# Reshaping a minibinder for ribosomal protein uS3

The starting design is a 91-residue minibinder with a helix near each end and strands in between. Its target is the small ribosomal subunit protein uS3, against which it has no well-defined modelled position. All structures and binding effects described here are computed, not measured.

Target sequence: MGQKTNPIGNRLGIIRTWESRWFAKKGYADQLIEDLKLRKMLKDKLYHAGISKIEIERVGEKVRVLIFAARPGIIIGKKGAEVERLKKEVEEKTGKQANIEIKEVRRPELDAQLVAENVALQIEKRVAYRRAMKRAVASSMRFGAKGIKVSCAGRLAGAEIARTEWYREGRVPLSTFRADIDYGFAEAKTTYGIIGVKVWIFKGEVQPGQYINYNY

Starting binder: FSEEELEELGPFPLKFVARVEGEKKRLYVVATMFIEEHDDVEKIKVHKANFRVFDEKTGRLLEERTYESRKGVRLRRMLYRLFRLIRRASQ

Predicted structure:
């Protein structure tokens, strides 16, 4: 089962956003579904820029979209033409005034999406897939991850039969809901087909009374 | 669900600050969901979810619920459950 929705690196609402449209009626669920559709549309259009996360802030009749990307220049385009087109599309889809901000990811070694894209790039450049995976695992652990798993699926090393291989260090407790796990997915386009790359990075458990950390 | 089964599902974390209209508390909401992905957001199904709602100021856990479904629950329906939980925590 392939990953079609990018992991939301979900500080949405934590740093700057408070909902201006919270209400007793059922419309908030519809608004959140609309936001998810908007994120999916943007992710699909901007996949090539390496989207880490998309944050959406709503205040009154305005929507602010913060896009965190590995390669922000691709989203902006020549003279900002691409970002202006995105702005108009968001305004059309939401019926509201939109502002789009592009932010560069600062800690890529701890960003599961960017790690996945880096592994995929190395495979495309014909680095042995095991080496690329092991490097990613070592790098994330060195930069402070509490655990990481990297999984590659496809015709690994050009094999005729597709298979899945993974490497893991530390804890990646998917069934532990207090765990802060970042997930990323990327594809490596090889001469033998596409190799899917999945990355899970465990950053620690959320402690009672300390779940808000503005030190990022 | 096993770790292997969860790895086949797409994780879908959602975190945000919320305040219900007419209430004073600001809430920090952490929703950890595991989904069966779909191109149409309306068709995404949630197979496992944990919702936690904290008082943003104190960090105290106000509400927590876990849901599981082998067949999956549409994302929209799961979100209605989350928002009812948020309203309860706000009171």
């Amino acid at each position: 089962m392939g990953q079609k929705t990018n992991p939301i690196g979900n500080r949405l609402g934590i740093i700057r956003t408070w909902e201006s449209r919270w209400f007793a009626k059922k419309g908030y669920a519809d608004q959140l579904i609309e936001d998810l559709k908007l994120r999916k549309m943007l992710k699909d259009k901007l996949y090539h820029a390496g989207i880490s996360k998309i944050e959406i802030e709503r205040v009154g009749e305005k929507v602010r979209v913060l896009i965190f990307a590995a390669r922000p220049g691709i989203i902006i385009g020549k003279k900002g033409a691409e970002v202006e087109r995105l702005k108009k599309e968001v305004e059309e889809k939401t019926g509201k005034q939109a502002n789009i901000e592009i932010k560069e990811v600062r800690r890529p070694e701890l960003d599961a999406q960017l790690v996945a894209e880096n592994v995929a790039l190395q495979i495309e450049k014909r680095v042995a897939y095991r080496r690329a995976m092991k490097r990613a695992v070592a790098s994330s652990m060195r930069f402070g991850a509490k655990g990481i798993k990297v999984s590659c699926a496809g015709r690994l090393a050009g094999a005729e039969i597709a298979r899945t291989e993974w490497y893991r260090e530390g804890r990646v407790p998917l069934s532990t809901f207090r765990a802060d796990i970042d997930y990323g997915f990327a594809e490596a386009k090889t001469t033998y087909g596409i190799i899917g790359v999945k990355v899970w990075i465990f950053k620690g458990e959320v402690q009672p009374g300390q779940y808000i950390n503005y030190n990022y | 669900f096993s770790e292997e089964e969860l790895e086949e599902l797409g994780p879908f974390p959602l975190k945000f600050v919320a305040r219900v209209e007419g209430e004073k508390k600001r809430l920090y909401v952490v929703a950890t969901m595991f989904i069966e992905e779909h191109d149409d957001v309306e068709k995404i199904k949630v197979h496992k979810a944990n919702f936690r709602v904290f008082d943003e100021k104190t960090g105290r856990l106000l509400e927590e619920r876990t849901y599981e479904s082998r067949k999956g629950v549409r994302l929209r329906r799961m979100l209605y459950r989350l928002f009812r939980l948020i309203r309860r925590a706000s009171q």

Substitutions are always in the binder. Each variant is built from, and compared with, the incumbent: the best design up to that point.

## Glu3 to Phe

Phenylalanine in place of Glu3, in the first helix, is predicted to be neutral. An acidic side chain becomes aromatic, but neither version can be placed reliably on the target, so there are no contacts to compare. The starting design stays.

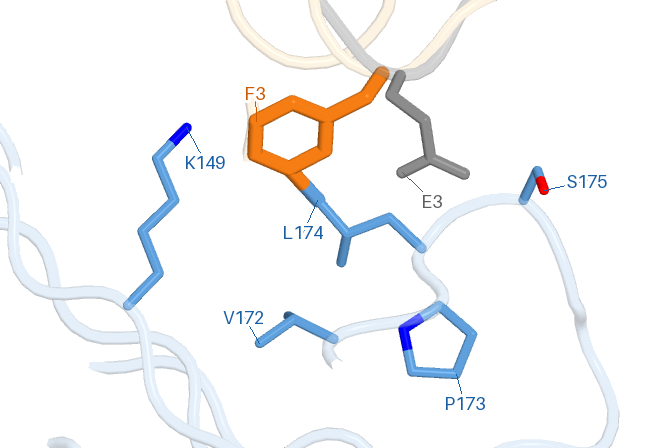
Phenylalanine (orange) in place of Glu3 (gray), with target residues Lys149 and Val172 through Ser175 in blue. Throughout, dashed lines are the polar contacts of just the one model drawn; the text goes by what most predictions agree on, which may be fewer bonds.

## Pro11 to Leu, Phe12 to Leu, Phe83 to Asp

With leucine in place of both Pro11 and Phe12, and aspartate in place of Phe83, predicted affinity rises. The binder now takes a definite position. In its first strand, Leu12 rests against target Tyr183, while Leu11 finds no lasting partner. In its second helix, Asp83 lies against target Tyr28 and hydrogen-bonds to that residue's backbone, which a phenylalanine side chain cannot do.

That bond may help anchor the binder, but the credit cannot be divided among the substitutions. All three enter the new incumbent.

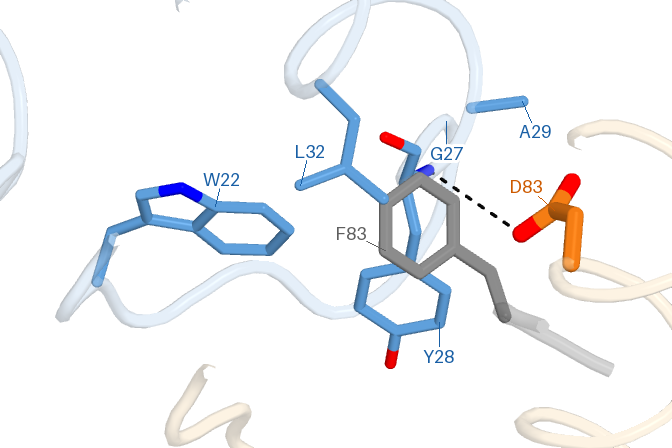
Aspartate in place of Phe83, with target Trp22, Gly27, Tyr28, Ala29 and Leu32.

## Glu37 to Asp, Ile44 to Val, Tyr80 to Arg

Aspartate in place of Glu37, valine in place of Ile44 and arginine in place of Tyr80 leave computed binding about level. The shorter acid at loop position 37 keeps the salt bridge to target Lys40 but loses contact with target Leu12 through Ile14. Loop position 44 gives up only a glancing touch on target Leu36.

In the second helix, Arg80 merely grazes target Ala29 and lacks the tyrosine's hydrogen bond to target Asp30. New packing between binder Val41 and target Lys40 may offset these losses. The incumbent stays.

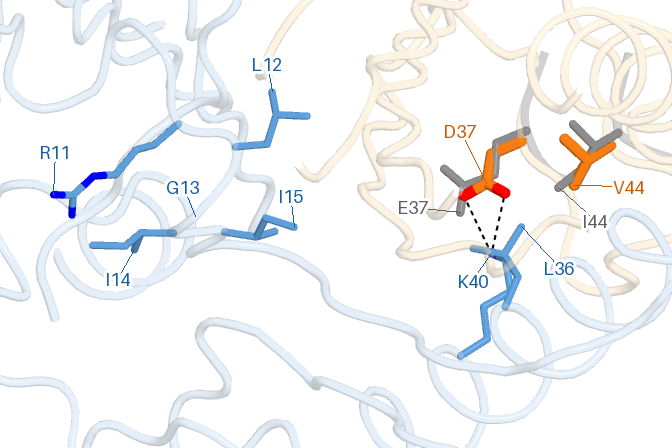
Aspartate in place of Glu37 and valine in place of Ile44, with target Arg11 through Ile15, Leu36 and Lys40.

## Glu36 to Lys, Lys48 to Glu, Asn50 to Ser

Lysine in place of Glu36, glutamate in place of Lys48 and serine in place of Asn50 are together predicted to be neutral. Position 36, in the second strand, has no steady partner either way. The binder shifts, and third-strand positions 48 and 50 both leave target Phe177, suggesting that this packing is dispensable here. None is kept.

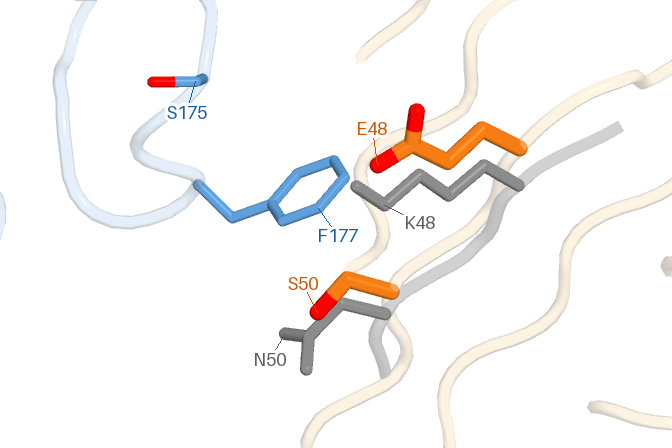
Glutamate in place of Lys48 and serine in place of Asn50, with target Ser175 and Phe177.

## His38 to Asp, Glu42 to Gln, Arg76 to Leu

Aspartate in place of His38, glutamine in place of Glu42 and leucine in place of Arg76 are predicted to destabilize the complex severely. In the incumbent, loop residue His38 only brushes target Lys40, but Glu42 forms a salt bridge with target Lys37, and second-helix Arg76 forms another with target Asp30. Removing both charge pairs could explain why the variant has no settled placement. It is set aside.

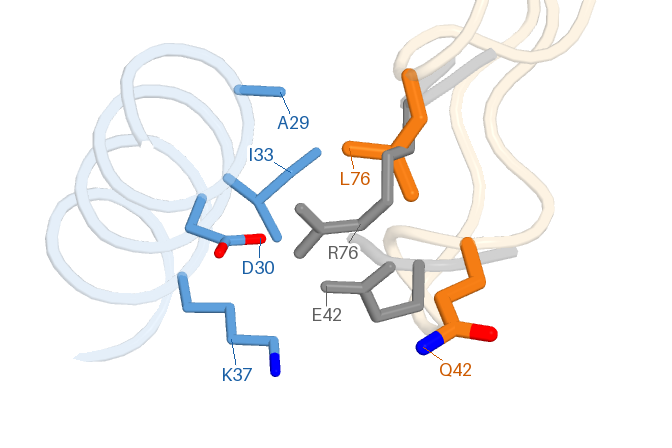
Leucine in place of Arg76 and glutamine in place of Glu42, with target Ala29, Asp30, Ile33 and Lys37.

## Leu9 to Glu

With glutamate in place of Leu9, predicted affinity hardly moves. This loop leucine has no consistent target contact, and after a shift in pose the glutamate only skims target Met1. The incumbent keeps its leucine.

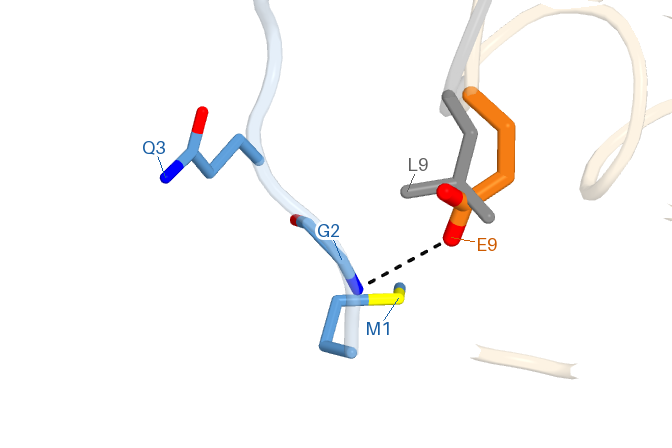
Glutamate in place of Leu9, with target Met1, Gly2 and Gln3.

## Arg76 to Ile

Isoleucine in place of Arg76 sends computed binding sharply down. The arginine pairs with target Asp30 and lies against target Ile33, benefits that apparently outweigh its closeness to the positive target Lys37. Isoleucine offers hydrophobic surface but neither the reach nor the charge, and the binder loses its defined position. Arg76 stays.

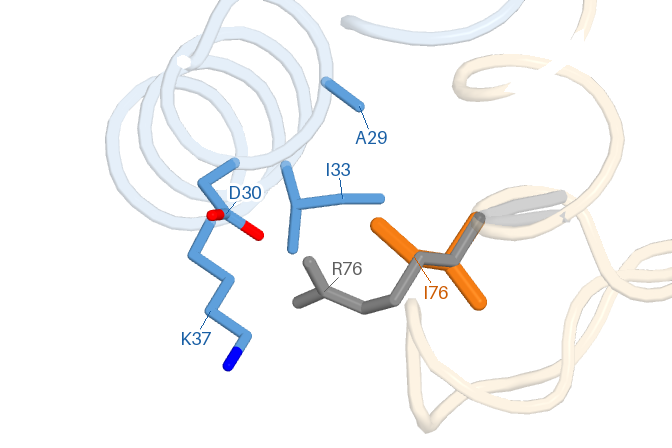
Isoleucine in place of Arg76, with target Ala29, Asp30, Ile33 and Lys37.

## Leu12 to Ser, Glu36 to Asn, Asp83 to Trp

The variant with serine in place of Leu12, asparagine in place of Glu36 and tryptophan in place of Asp83 is predicted to bind more weakly. Ser12 scarcely reaches target Tyr183, and position 36 remains unengaged. Trp83 leans on target Lys25 and Tyr28 but lacks the aspartate's hydrogen bond.

As the pose shifts, binder Val17 loses a backbone hydrogen bond with target Ser20, and binder Val20 leaves target Tyr28. Any of these losses could contribute, and the variant is dropped.

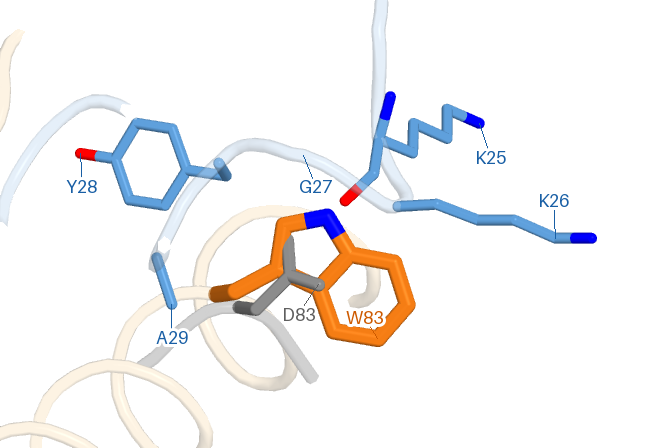
Tryptophan in place of Asp83, with target Lys25 through Ala29.

## Leu6 to Val

Valine in place of Leu6, in the first helix, is predicted to stabilize the complex. The leucine sits against target Ser175, whereas the smaller valine has no regular partner, so the contacts do not explain the gain. Val6 joins the incumbent.

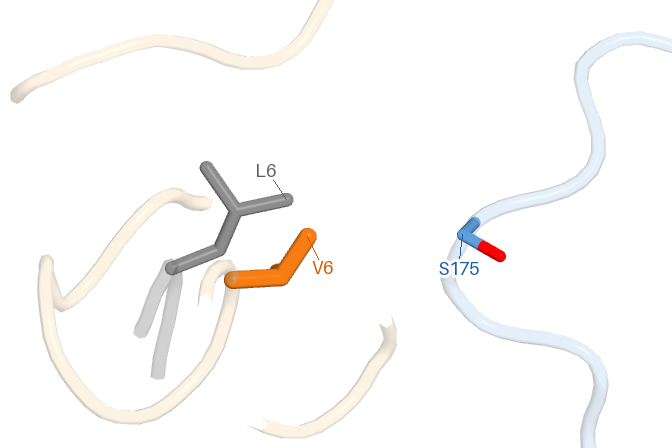
Valine in place of Leu6, with target Ser175.

## Leu12 to Asp

Aspartate in place of Leu12 is predicted to be neutral. Packing against target Tyr183 gives way to a hydrogen bond with it and a salt bridge to target Lys198. The binder moves, adding contacts with target Thr17 and Lys40. The cost of stripping water from a carboxylate may cancel these gains, and leucine is retained.

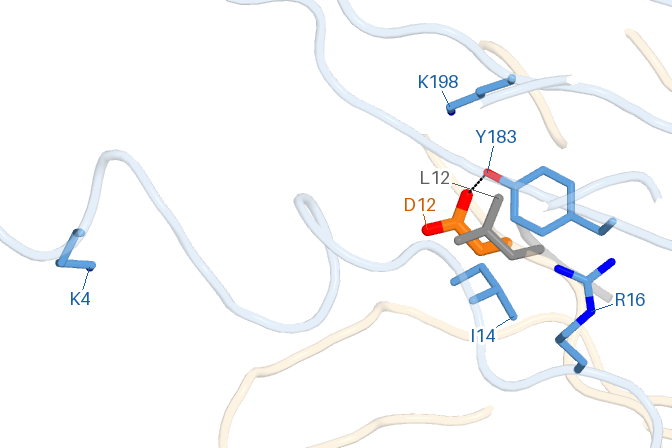
Aspartate in place of Leu12, with target Lys4, Ile14, Arg16, Tyr183 and Lys198.

## Phe16 to Ile

Computed binding holds steady with isoleucine in place of Phe16. This first-strand position loses target Trp18 but keeps target Leu32, while a shift separates binder Arg26 from target Phe23. A smaller hydrophobic side chain seems adequate, though it is not adopted.

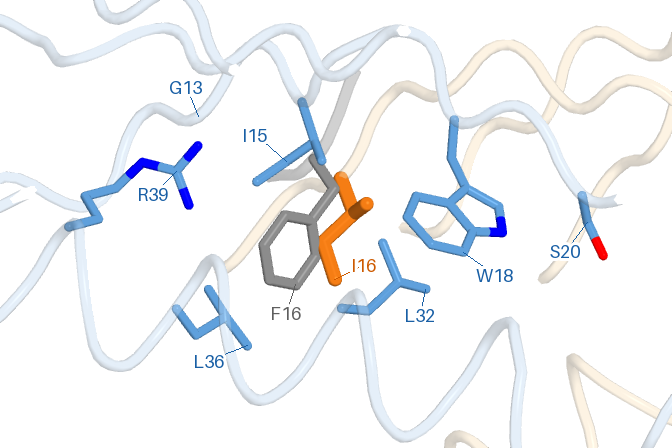
Isoleucine in place of Phe16, with target residues including Trp18, Leu32 and Leu36.

## Lys24 to Arg

Arginine in place of Lys24 leaves predicted affinity essentially unchanged. Neither positive side chain engages the target from this loop. In the adjusted pose, binder Ala18 meets target Trp22, while binder Lys15 loses a backbone hydrogen bond with target Trp18. The incumbent stands.

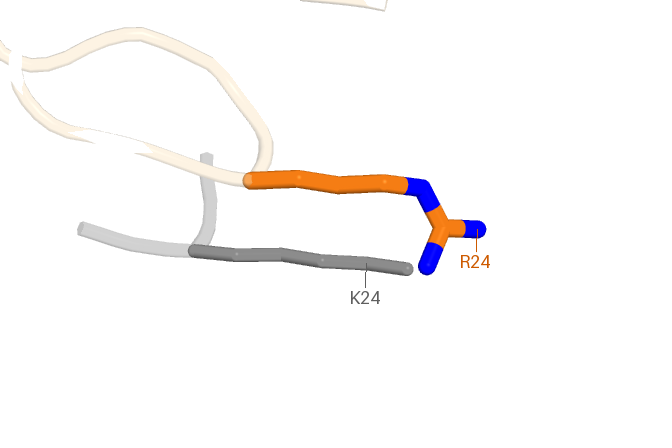
Arginine in place of Lys24, with no target residue near enough to draw.

## Phe16 to Tyr, Arg26 to Met, Arg76 to Met

With tyrosine in place of Phe16 and methionine in place of both Arg26 and Arg76, predicted affinity falls steeply. No reliable pose remains, and the variant is discarded. Tyrosine adds a hydroxyl to a ring that lies against target Trp18 and Leu32, and Met26 replaces a partner of target Phe23. Met76 cannot form a salt bridge with target Asp30, making it a likely contributor given the result with Ile76, although its effect is not isolated.

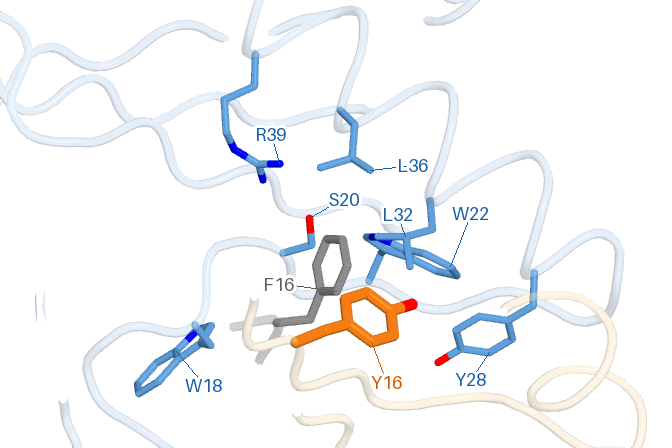
Tyrosine in place of Phe16, with target residues including Trp18, Tyr28 and Leu32.

## Arg26 to Leu

Leucine in place of Arg26 is predicted to be neutral. The binder shifts and this loop position loses touch with target Phe23, a contact that appears to matter little. The substitution is not kept.

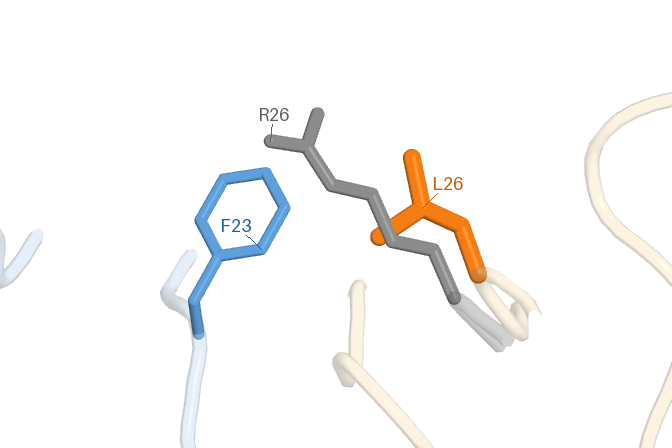
Leucine in place of Arg26, with target Phe23.

## Arg52 to Thr

Threonine in place of Arg52, in the third strand, makes little difference to computed binding. It removes a positive charge near target Arg178 and just brushes target Arg11. As the binder moves, its Glu3 gains target Pro173 and its Arg26 loses target Phe23. Easing the apparent repulsion brings no net benefit, so Arg52 remains.

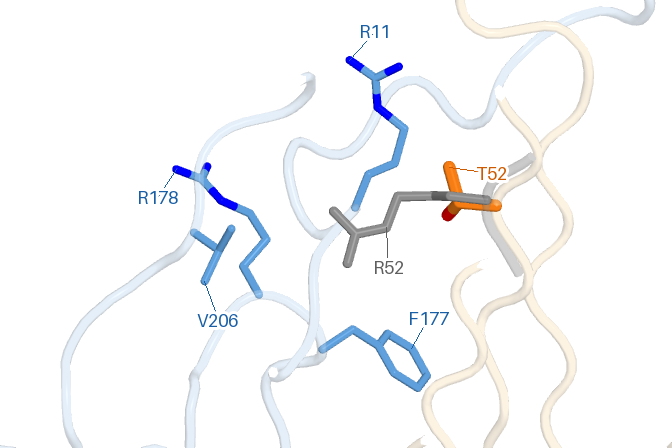
Threonine in place of Arg52, with target Arg11, Phe177, Arg178 and Val206.

## Tyr28 to Leu, Glu37 to Arg, Glu42 to Lys

Leucine in place of the binder's Tyr28, arginine in place of Glu37 and lysine in place of Glu42 are predicted to be strongly deleterious. The second-strand tyrosine has no steady target contact, but in the incumbent the two glutamates pair with target Arg16 and Lys37, respectively. Reversing their charges plausibly turns attraction into repulsion. The variant has no dependable placement and is rejected.

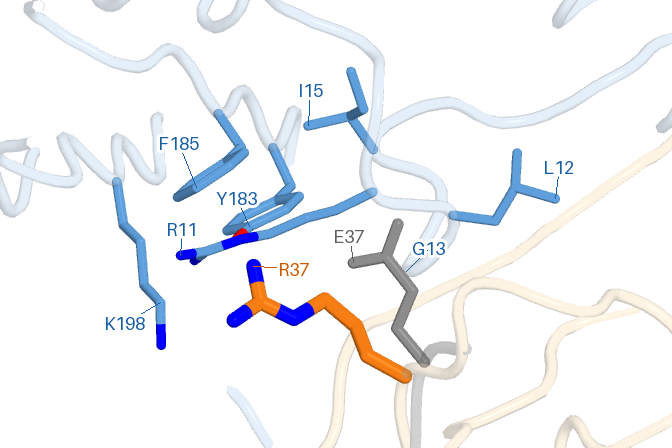
Arginine in place of Glu37, with target residues including Arg11, Tyr183 and Lys198.

## Pro13 to Thr

With threonine in place of Pro13, the design is predicted to bind much more tightly. The proline rests on target Tyr183, yet the threonine has no lasting target contact. The binder instead repositions: its Glu7 gains a backbone hydrogen bond to target Lys198 and packing with target Trp200, and its Leu11 meets target Ile181.

Binder Arg19 also leaves the like-charged target Arg21, while binder Val20 and Arg26 lose their packing. Removing proline's backbone constraint may let the first strand settle more favorably. Thr13 is carried forward.

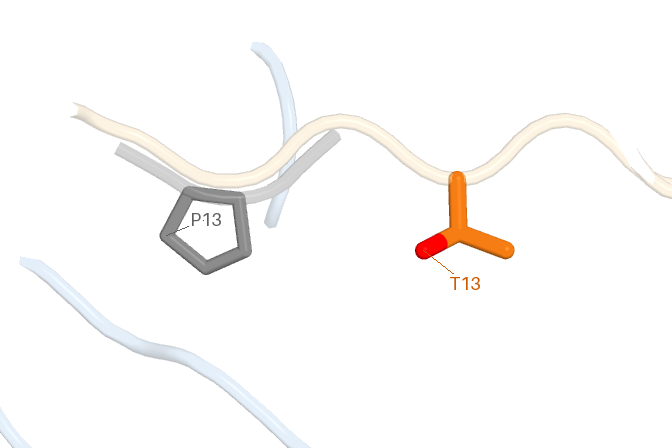
Threonine in place of Pro13, with the old binder laid onto the new pose and no target residue near enough to draw.

## Glu64 to Trp

Tryptophan in place of Glu64 is predicted to destabilize the complex greatly. This fourth-strand glutamate forms a salt bridge with target Arg178, and the variant cannot be positioned with confidence. Lost charge, added bulk or both could be responsible. Glu64 stays.

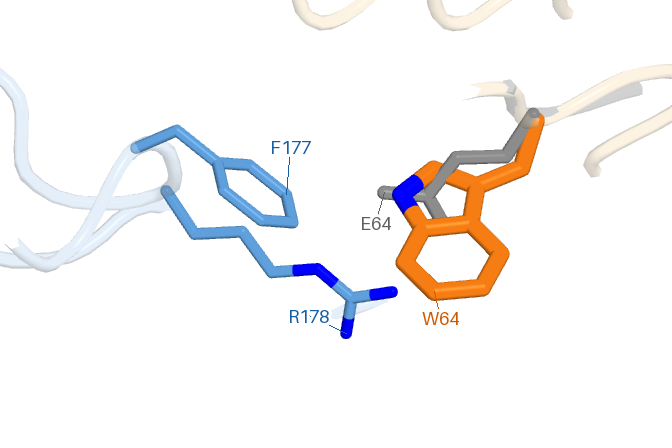
Tryptophan in place of Glu64, laid onto the earlier design's pose, with target Phe177 and Arg178.

## The resulting design

The best design combines Val6, Leu11, Leu12, Thr13 and Asp83. It has a confidently modelled interface and is predicted to bind far more tightly than the start.

Final binder: FSEEEVEELGLLTLKFVARVEGEKKRLYVVATMFIEEHDDVEKIKVHKANFRVFDEKTGRLLEERTYESRKGVRLRRMLYRLDRLIRRASQ

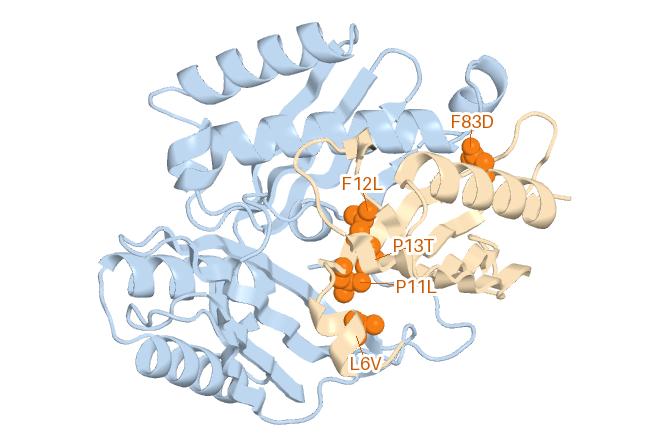
The whole final complex, with the target pale blue, the binder pale orange and side chains that differ from the start as orange spheres.

## What uS3 wants from a binder

The predictions favor hydrophobic side chains along the target helix bearing Tyr28, Leu32, Ile33 and Leu36. Binder Leu12, Leu14, Phe16, Ala18, Val41, Leu75, Leu79 and Ile86 cover this surface, while binder Leu11 covers target Ile181 and Tyr183. There is some latitude, since earlier poses tolerate aspartate at binder position 12 and isoleucine at 16.

Around this patch, they favor matched polar partners. Binder Arg76 pairs with target Asp30, and binder Glu7, Glu42 and Glu64 pair with target Lys149, Lys37 and Arg178, respectively. Binder Asp83 supplies a small hydrogen-bond acceptor for the backbone of target Tyr28 and Ala29. Valine at binder position 6 and threonine at 13 are also favored, despite lacking steady target contacts.

The predictions argue most directly against proline at binder position 13, tryptophan at 64 and an uncharged, hydrophobic residue at 76. Positive charges at 37 and 42 and a bulky aromatic at 83 also look unfavorable, though that evidence comes only from combined substitutions.